User: Which surface of the target, a DUF3175 domain-containing protein, does this nanobody cover?

Target sequence: MDLEPGVFIGTDPRKIALSLKHSADSSYRCKAGPFVSAMAMLNFYINRAGKHLSVQQREILEKAKDELRKLYGK

Starting nanobody: QVQLQESGGGLVQAGGSLRLSCAASGSITSNYDMGWYRQAPGKEREFVATITSGGSTNYADSVKGRFTISRDNAKNTVYLQMNSLKPEDTAVYYCAVPQYTDSTGLSGKLYWGQGTQVTVSS

The predicted pose of the binder on its target:
Amino acid sequence: MDLEPGVFIGTDPRKIALSLKHSADSSYRCKAGPFVSAMAMLNFYINRAGKHLSVQQREILEKAKDELRKLYGK
Amino acid sequence: QVQLQESGGGLVQAGGSLRLSCAASGSITSNYDMGWYRQAPGKEREFVATITSGGSTNYADSVKGRFTISRDNAKNTVYLQMNSLKPEDTAVYYCAVPQYTDSTGLSGKLYWGQGTQVTVSS
């Protein structure tokens, strides 16, 4: 899946989740299915950024996980 | 593009050990992150472990203390040492690499390997 530039620096959890869903749903290469792939990319980013995420940005990204679950009915 | 090849799967008795490898090749950038996922029949693919380019690791609760992820950057290879294996560890194991495609580091592609079967008999 091809992510939109700057998706993980946004401040609106629902907009982040919608962007990830659009990227995952549009990807021909999603072997694991779009939800697992979108959640994987979000978790990879959180781990990559690690201690360099502000408390505020980490909270936004954790809320984006919840929004992503809602968008896929999980 | 990026090609991922898992190896090291097989049949093992409960309590045994296996070491999986995931070799990355093709147009891979340095400083890639990698994760292991697994999929049992009829179930959704689930997270097992991740390692960042800097060596930081995270594990699923179900495998903590039993599985160890490591990397050899010279070989572009990531390993999963699986100890104290249980029948519930039976699955196809997949490696995954998020590959960023521009200089921002905030966009990328997600690549999956072909999978390697792990079967743990009681």
């Amino acid at each position: 899946m091809d992510l939109e530039p700057g998706v993980f620096i946004g401040t609106d959890p629902r907009k982040i989740a919608l962007s990830l869903k659009h990227s995952a749903d549009s990807s021909y290469r999603c072997k694991a299915g779009p939800f697992v792939s979108a959640m994987a990319m979000l978790n990879f980013y959180i781990n990559r950024a690690g201690k360099h995420l502000s408390v505020q940005q980490r909270e936004i990204l954790e809320k984006a996980k919840d929004e992503l679950r809602k968008l896929y009915g999980k | 593009q990026v090609q991922l090849q898992e190896s090291g799967g097989g049949l093992v008795q409960a309590g045994g050990s296996l070491r999986l490898s995931c070799a990355a090749s093709g147009s891979i950038t340095s400083n890639y992150d990698m994760g292991w996922y697994r999929q049992a029949p009829g179930k959704e693919r689930e997270f097992v472990a991740t390692i960042t380019s800097g060596g930081s690791t995270n594990y699923a609760d179900s495998v903590k203390g039993r599985f160890t992820i490591s990397r050899d950057n010279a070989k572009n290879t990531v390993y999963l040492q699986m100890n104290s294996l249980k029948p519930e560890d039976t699955a196809v194991y997949y490696c995954a690499v998020p590959q960023y495609t521009d200089s921002t580091g905030l966009s990328g592609k997600l690549y999956w390997g072909q999978g390697t079967q792990v079967t743990v008999s009681s």

Reply: It covers a helical face running from target Val36 to Arg48, plus nearby loops. Numbering is sequential along each chain, not an antibody scheme. All structures and binding changes are computed rather than measured, reflecting how a prediction model judges each variant's interface.

User: Each round modifies the baseline, the best binder so far. What do p.Gly35Arg in CDR1 and p.Pro98Asn in CDR3 do?

Reply: They are predicted to destabilize the complex greatly. Binder Gly35 originally grazes target Phe44, while Pro98 rests against target Met41 and Phe44. The variant has no reliable placement, so neither substitution can be singled out.

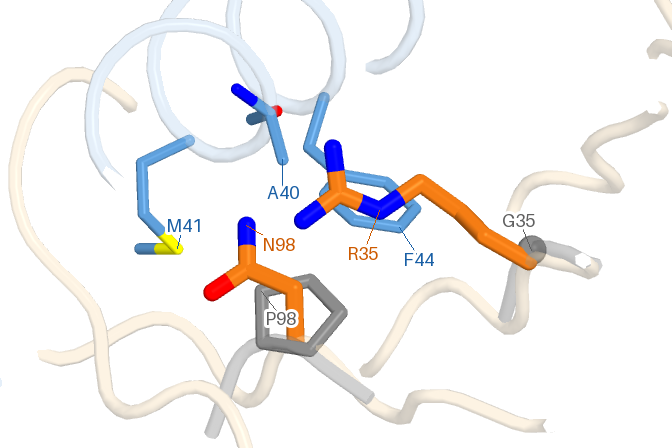
Substitutions p.Gly35Arg and p.Pro98Asn on the earlier pose near target Met41 and Phe44, with old side chains gray, new ones orange and target residues blue. These views use one predicted model apiece and draw its polar contacts as dashes; the text goes by what most predictions agree on, which may be fewer bonds.

User: What about p.Pro98Met, p.Tyr100Phe and p.Leu110Phe, all in CDR3?

Reply: This variant ranks far higher and becomes the baseline. Binder Met98 keeps proline's partners and adds target Leu3 and Phe8. Phe100, like tyrosine, lies against target Arg48. Phe110 retains target Met41 and Phe44, trades Ser37 for Ala40, and reaches Met1, with a backbone hydrogen bond. Fuller hydrophobic coverage probably helps, though the three share the credit.

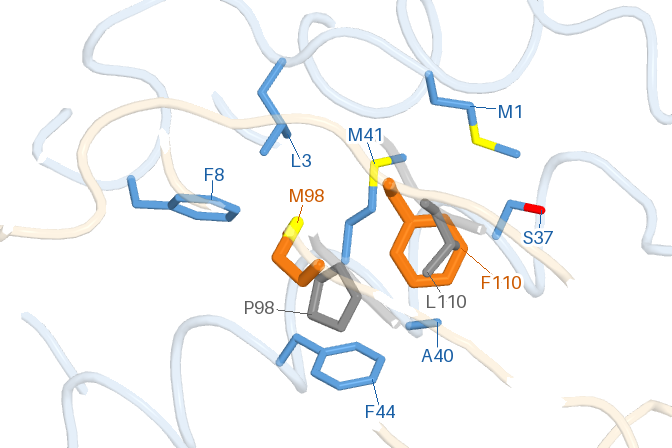
Substitutions p.Pro98Met and p.Leu110Phe among target Met1, Leu3, Phe8, Met41 and Phe44.

User: And p.Lys109Gln with p.Phe110Val?

Reply: The pair ranks lower, and the binder shifts. Its position 109 leaves target Asp2 to hydrogen-bond with the target's Arg29 backbone. Val110 keeps target Ala40 and Met41 but loses Met1 and Phe44, suggesting that valine is too short.

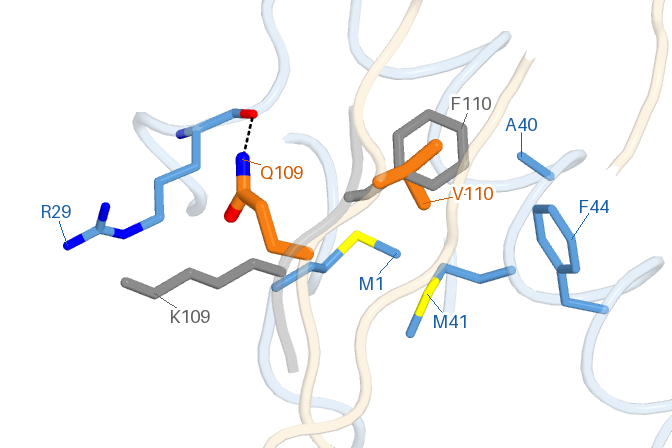
Substitutions p.Lys109Gln and p.Phe110Val in the new pose, near target Arg29, Ala40 and Met41.

User: Suppose p.Phe110Val comes with p.Tyr32Arg in CDR1?

Reply: The model predicts a large destabilization. Binder Val110 holds only target Met41. Arg32, like tyrosine, merely skims target Arg48, although bringing like charges together may add to the cost.

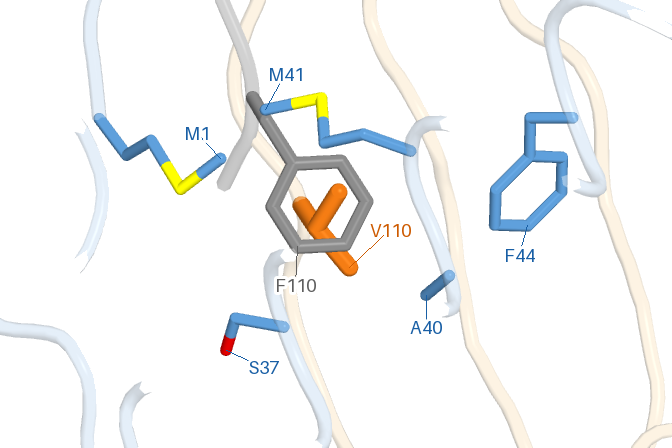
Substitution p.Phe110Val near target Met1, Met41 and Phe44.

User: How do p.Thr52Asp in CDR2 and p.Phe110Gln fare?

Reply: They rank lower, with a shifted pose. Binder position 52 stays marginal to target Asn47 and Arg48. Gln110 hydrogen-bonds to target Ser37 but abandons the ring's hydrophobic partners, plausibly a poor exchange.

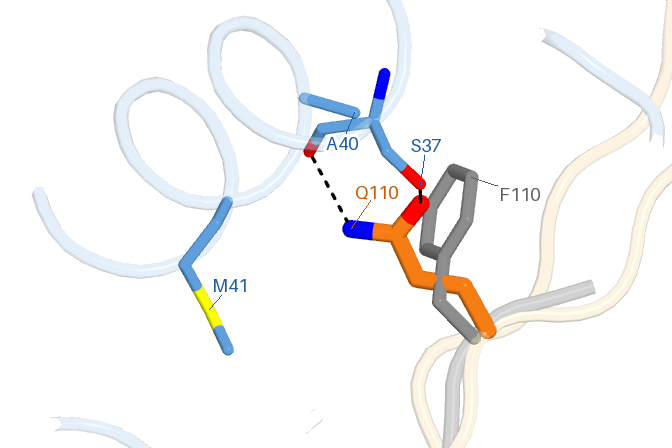
Substitution p.Phe110Gln in the new pose, beside target Ser37, Ala40 and Met41.

User: What happens with p.Met34Ala in CDR1?

Reply: It is predicted to stabilize the complex and joins the baseline. Either side chain hardly meets target Phe44. Position 34 usually points into a nanobody's core, so the effect may be indirect: binder Tyr37 gains target Val36 and Phe100 gains target Tyr45, while some other contacts lapse.

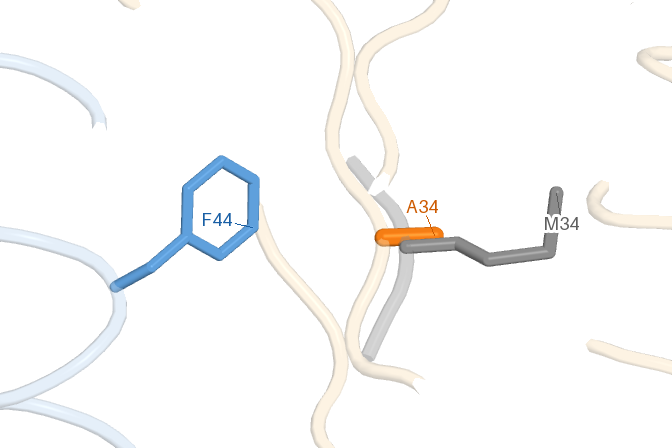
Substitution p.Met34Ala near target Phe44.

User: Next, p.Phe100Tyr with p.Gly108Ala in CDR3?

Reply: The ranking is essentially unchanged, so the baseline stays. Binder Tyr100 keeps target Arg48 but loses Tyr45, and Ala108 preserves glycine's backbone hydrogen bond to target Leu3. Either ring seems acceptable at 100.

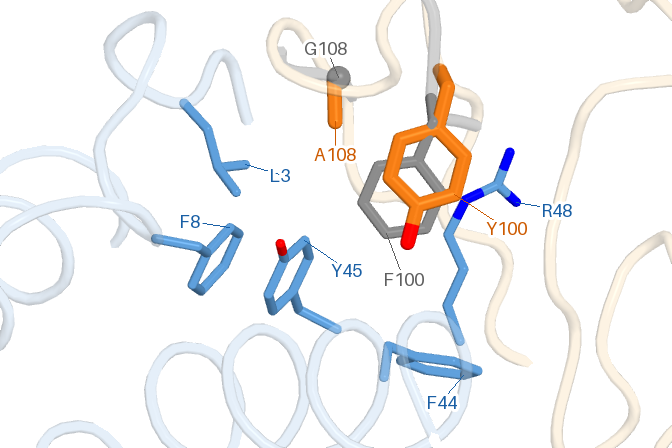
Substitutions p.Phe100Tyr and p.Gly108Ala near target Leu3, Tyr45 and Arg48.

User: What of p.Ser53Tyr in CDR2 plus p.Met98Trp?

Reply: Together they rank far lower. Binder Ser53 brushes target Arg48, whereas tyrosine finds no lasting partner. Trp98 keeps target Phe44 and exchanges Leu3 for Met1 and Met41, while binder Asp33 loses its packing against target Arg48. The rigid ring may displace its neighbors.

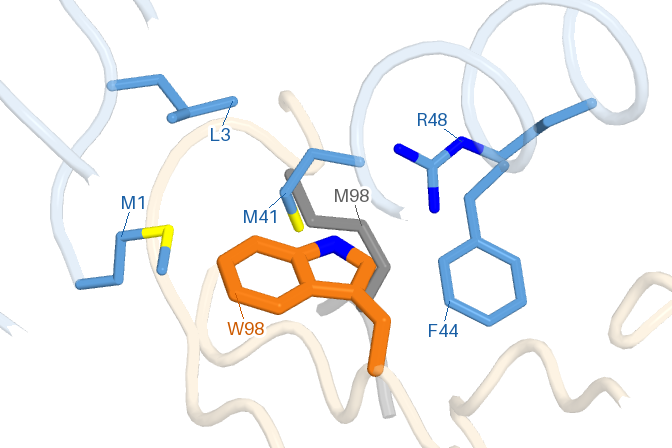
Substitution p.Met98Trp among target Met1, Leu3, Met41 and Phe44.

User: And p.Thr52Asn?

Reply: It is predicted to destabilize the complex. Threonine lightly touches target Asn47 and Arg48, and asparagine only Asn47. Binder Asn58 also loses its hydrogen bond to target Asn47, but these small changes leave the cause uncertain.

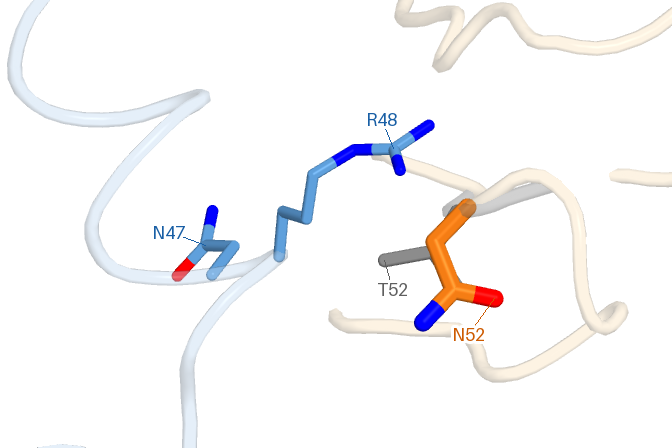
Substitution p.Thr52Asn near target Asn47 and Arg48.

User: What does p.Gly108Ala do alone?

Reply: It ranks level with the baseline. The hydrogen bond to target Leu3 persists, as expected for one made by the backbone, and the added methyl apparently fits.

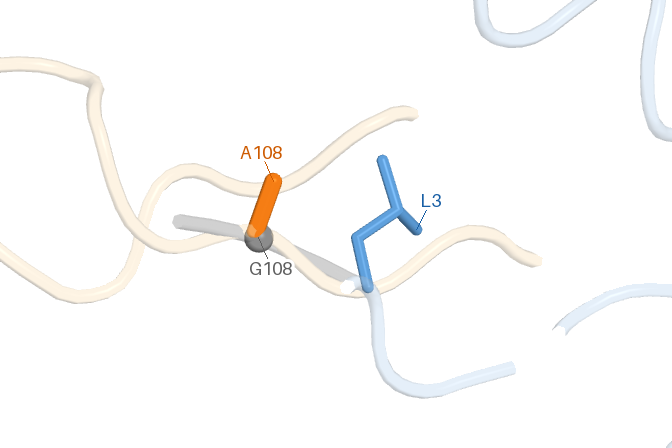
Substitution p.Gly108Ala beside target Leu3.

User: How about p.Asn58Lys in CDR2?

Reply: Predicted stability is about the same. Lysine gives up the hydrogen bond to target Asn47 and only grazes it, so that bond looks dispensable.

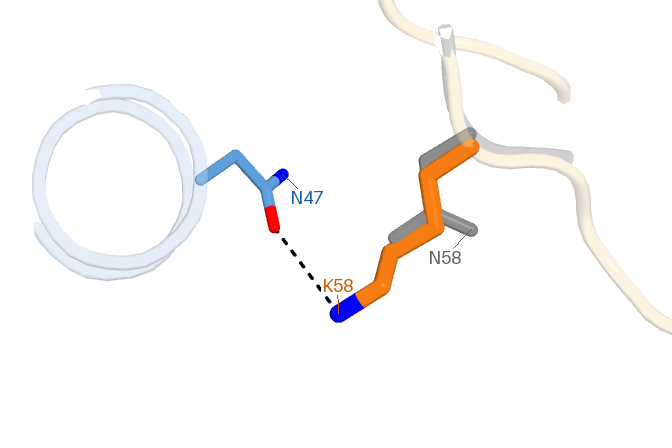
Substitution p.Asn58Lys near target Asn47.

User: And p.Met98Trp by itself?

Reply: It ranks far lower, even without a change at 53. Tryptophan again swaps target Leu3 for Met1 and Met41, and binder Tyr37 and Arg45 lose target Val36 and Ala32, respectively. Flexible methionine probably fits where a broad ring cannot settle.

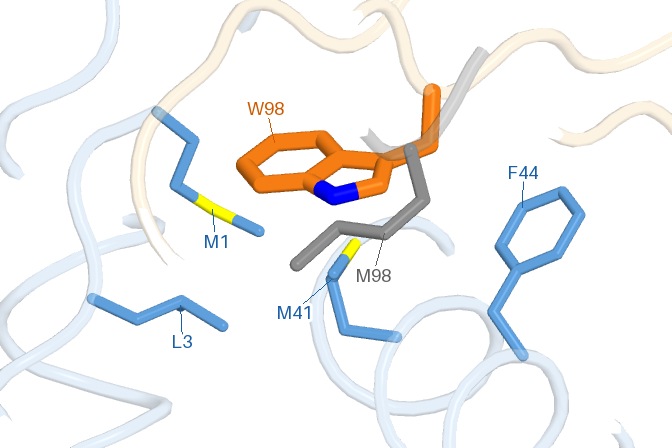
Substitution p.Met98Trp near target Met1, Leu3, Met41 and Phe44.

User: What if p.Phe110Leu restores the starting residue?

Reply: The reversal is predicted to destabilize the complex. Leucine touches target Ser37, Met41 and Phe44 but loses Ala40 and Met1, including the backbone hydrogen bond. This isolates a benefit of binder Phe110, probably its reach from the helix to the target's N-terminus.

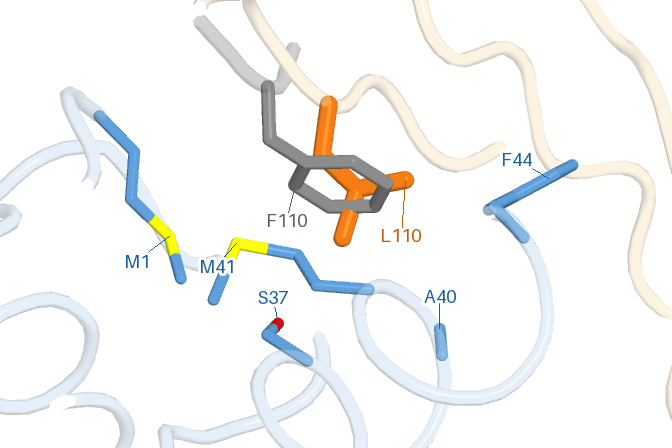
Substitution p.Phe110Leu among target Met1, Ser37, Ala40, Met41 and Phe44.

User: What follows from p.Gly105Val in CDR3?

Reply: The ranking hardly moves. Glycine skims target Phe8 and Tyr45, while valine rests on target Pro5. Neighboring binder Leu106 trades target Ile9 for Tyr45, so the loop seems to rearrange without net gain.

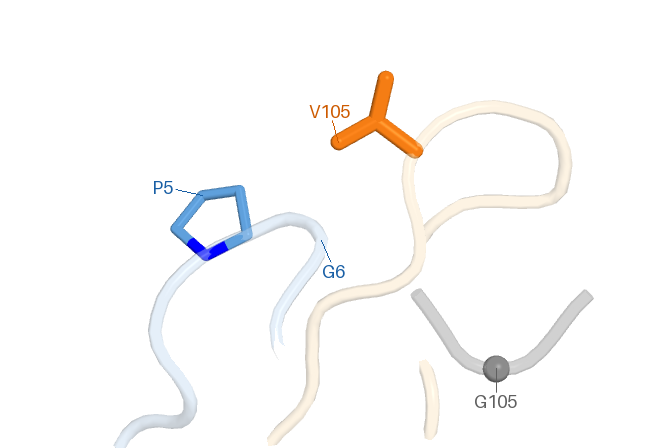
Substitution p.Gly105Val in the new pose, beside target Pro5 and Gly6.

User: Now p.Thr52Asn, p.Ser53Asp and p.Lys109Ser together?

Reply: They rank about even with the baseline. Binder Asn52 now hydrogen-bonds to the target's Asn47 backbone, and Asp53 turns a faint contact with target Arg48 into a salt bridge. Ser109 replaces lysine's salt bridge to target Asp2 with a hydrogen bond. Gains and losses may cancel.

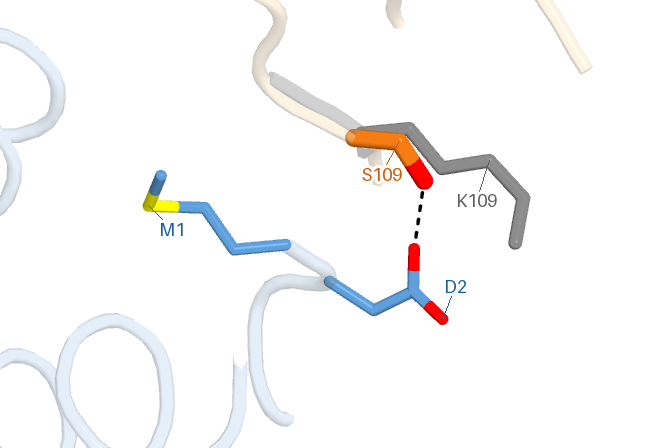
Substitution p.Lys109Ser near target Met1 and Asp2.

User: And p.Lys109Ser with p.Leu106Phe in CDR3?

Reply: This pair is predicted to stabilize the complex, and both enter the baseline. Binder Phe106 keeps the backbone hydrogen bond to target Gly6 and moves from target Ile9 onto Pro5 and Gly6, which may offer a ring a flat resting place. Ser109 again hydrogen-bonds to target Asp2. Neither substitution is tested alone.

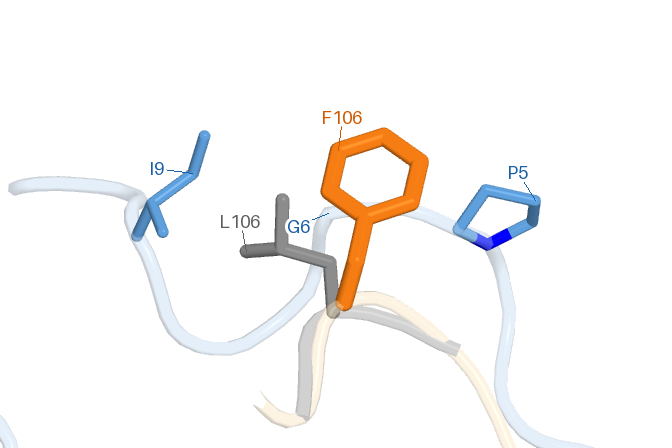
Substitution p.Leu106Phe near target Pro5, Gly6 and Ile9.

User: What about p.Ala34Gly with p.Ser109Leu?

Reply: A large predicted destabilization follows. Binder Leu109 sits against the charged target Asp2 without serine's hydrogen bond. Gly34 remains peripheral to target Phe44 but could loosen the binder's fold. Either might be responsible.

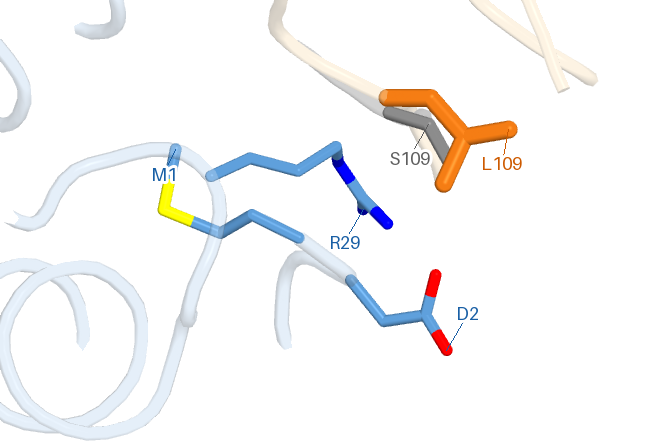
Substitution p.Ser109Leu near target Met1, Asp2 and Arg29.

User: How do p.Asn58Gln, p.Phe100Leu and p.Ser107His compare?

Reply: They rank far lower. Binder Gln58 and His107 make closer contact with target Asn47 and Pro5, respectively. Leu100, however, loses target Leu3 and Tyr45 and scarcely reaches Arg48. The missing ring is a likely cause, though it is not isolated.

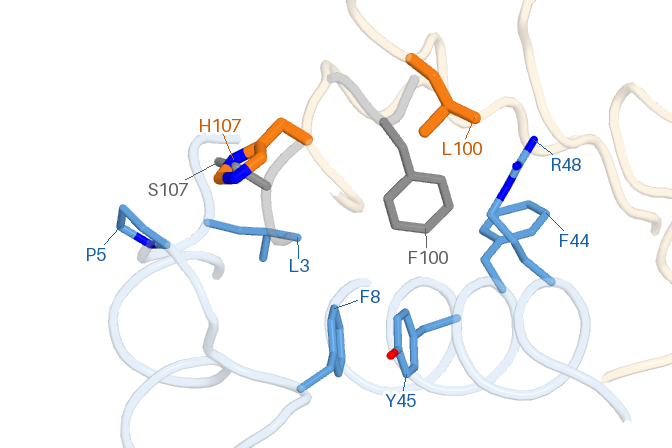
Substitutions p.Phe100Leu and p.Ser107His near target Leu3, Pro5, Tyr45 and Arg48.

User: Which design comes out best overall?

Reply: The one carrying p.Met34Ala, p.Pro98Met, p.Tyr100Phe, p.Leu106Phe, p.Lys109Ser and p.Leu110Phe. It ranks far higher than the start, with a confidently predicted interface.

Final sequence: QVQLQESGGGLVQAGGSLRLSCAASGSITSNYDAGWYRQAPGKEREFVATITSGGSTNYADSVKGRFTISRDNAKNTVYLQMNSLKPEDTAVYYCAVMQFTDSTGFSGSFYWGQGTQVTVSS

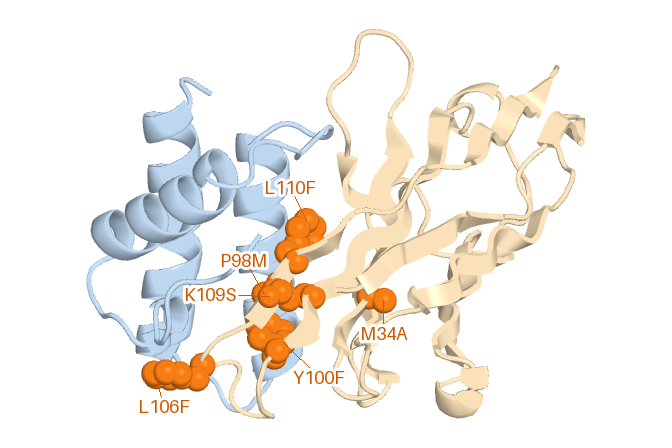
The final complex, with the target pale blue, the binder pale orange and substituted side chains as orange spheres.

User: What does this target want from a binder?

Reply: The predictions favor hydrophobic CDR3 side chains linking target Met41 and Phe44 to the target's N-terminal loop: flexible methionine at binder 98 and phenylalanine at 110. They also favor an aromatic ring at 100 against target Arg48, alanine at 34, and Phe106 on target Pro5 and Gly6 paired with Ser109 at target Asp2.

Backbone hydrogen bonds from binder 106, 108 and 110 run along that loop. At the edges, binder Asn31, Asp33 and Ser53 give target Arg48 polar partners, and binder Glu44 pairs with target Lys74. Binder positions 58, 105 and 108 tolerate some change.

The predictions argue against tryptophan at 98, smaller or polar residues at 110, and asparagine alone at 52. Arg32, Gly34, Arg35, Asn98, Leu100 and Leu109 in the binder also warrant caution, though each appears only alongside other substitutions.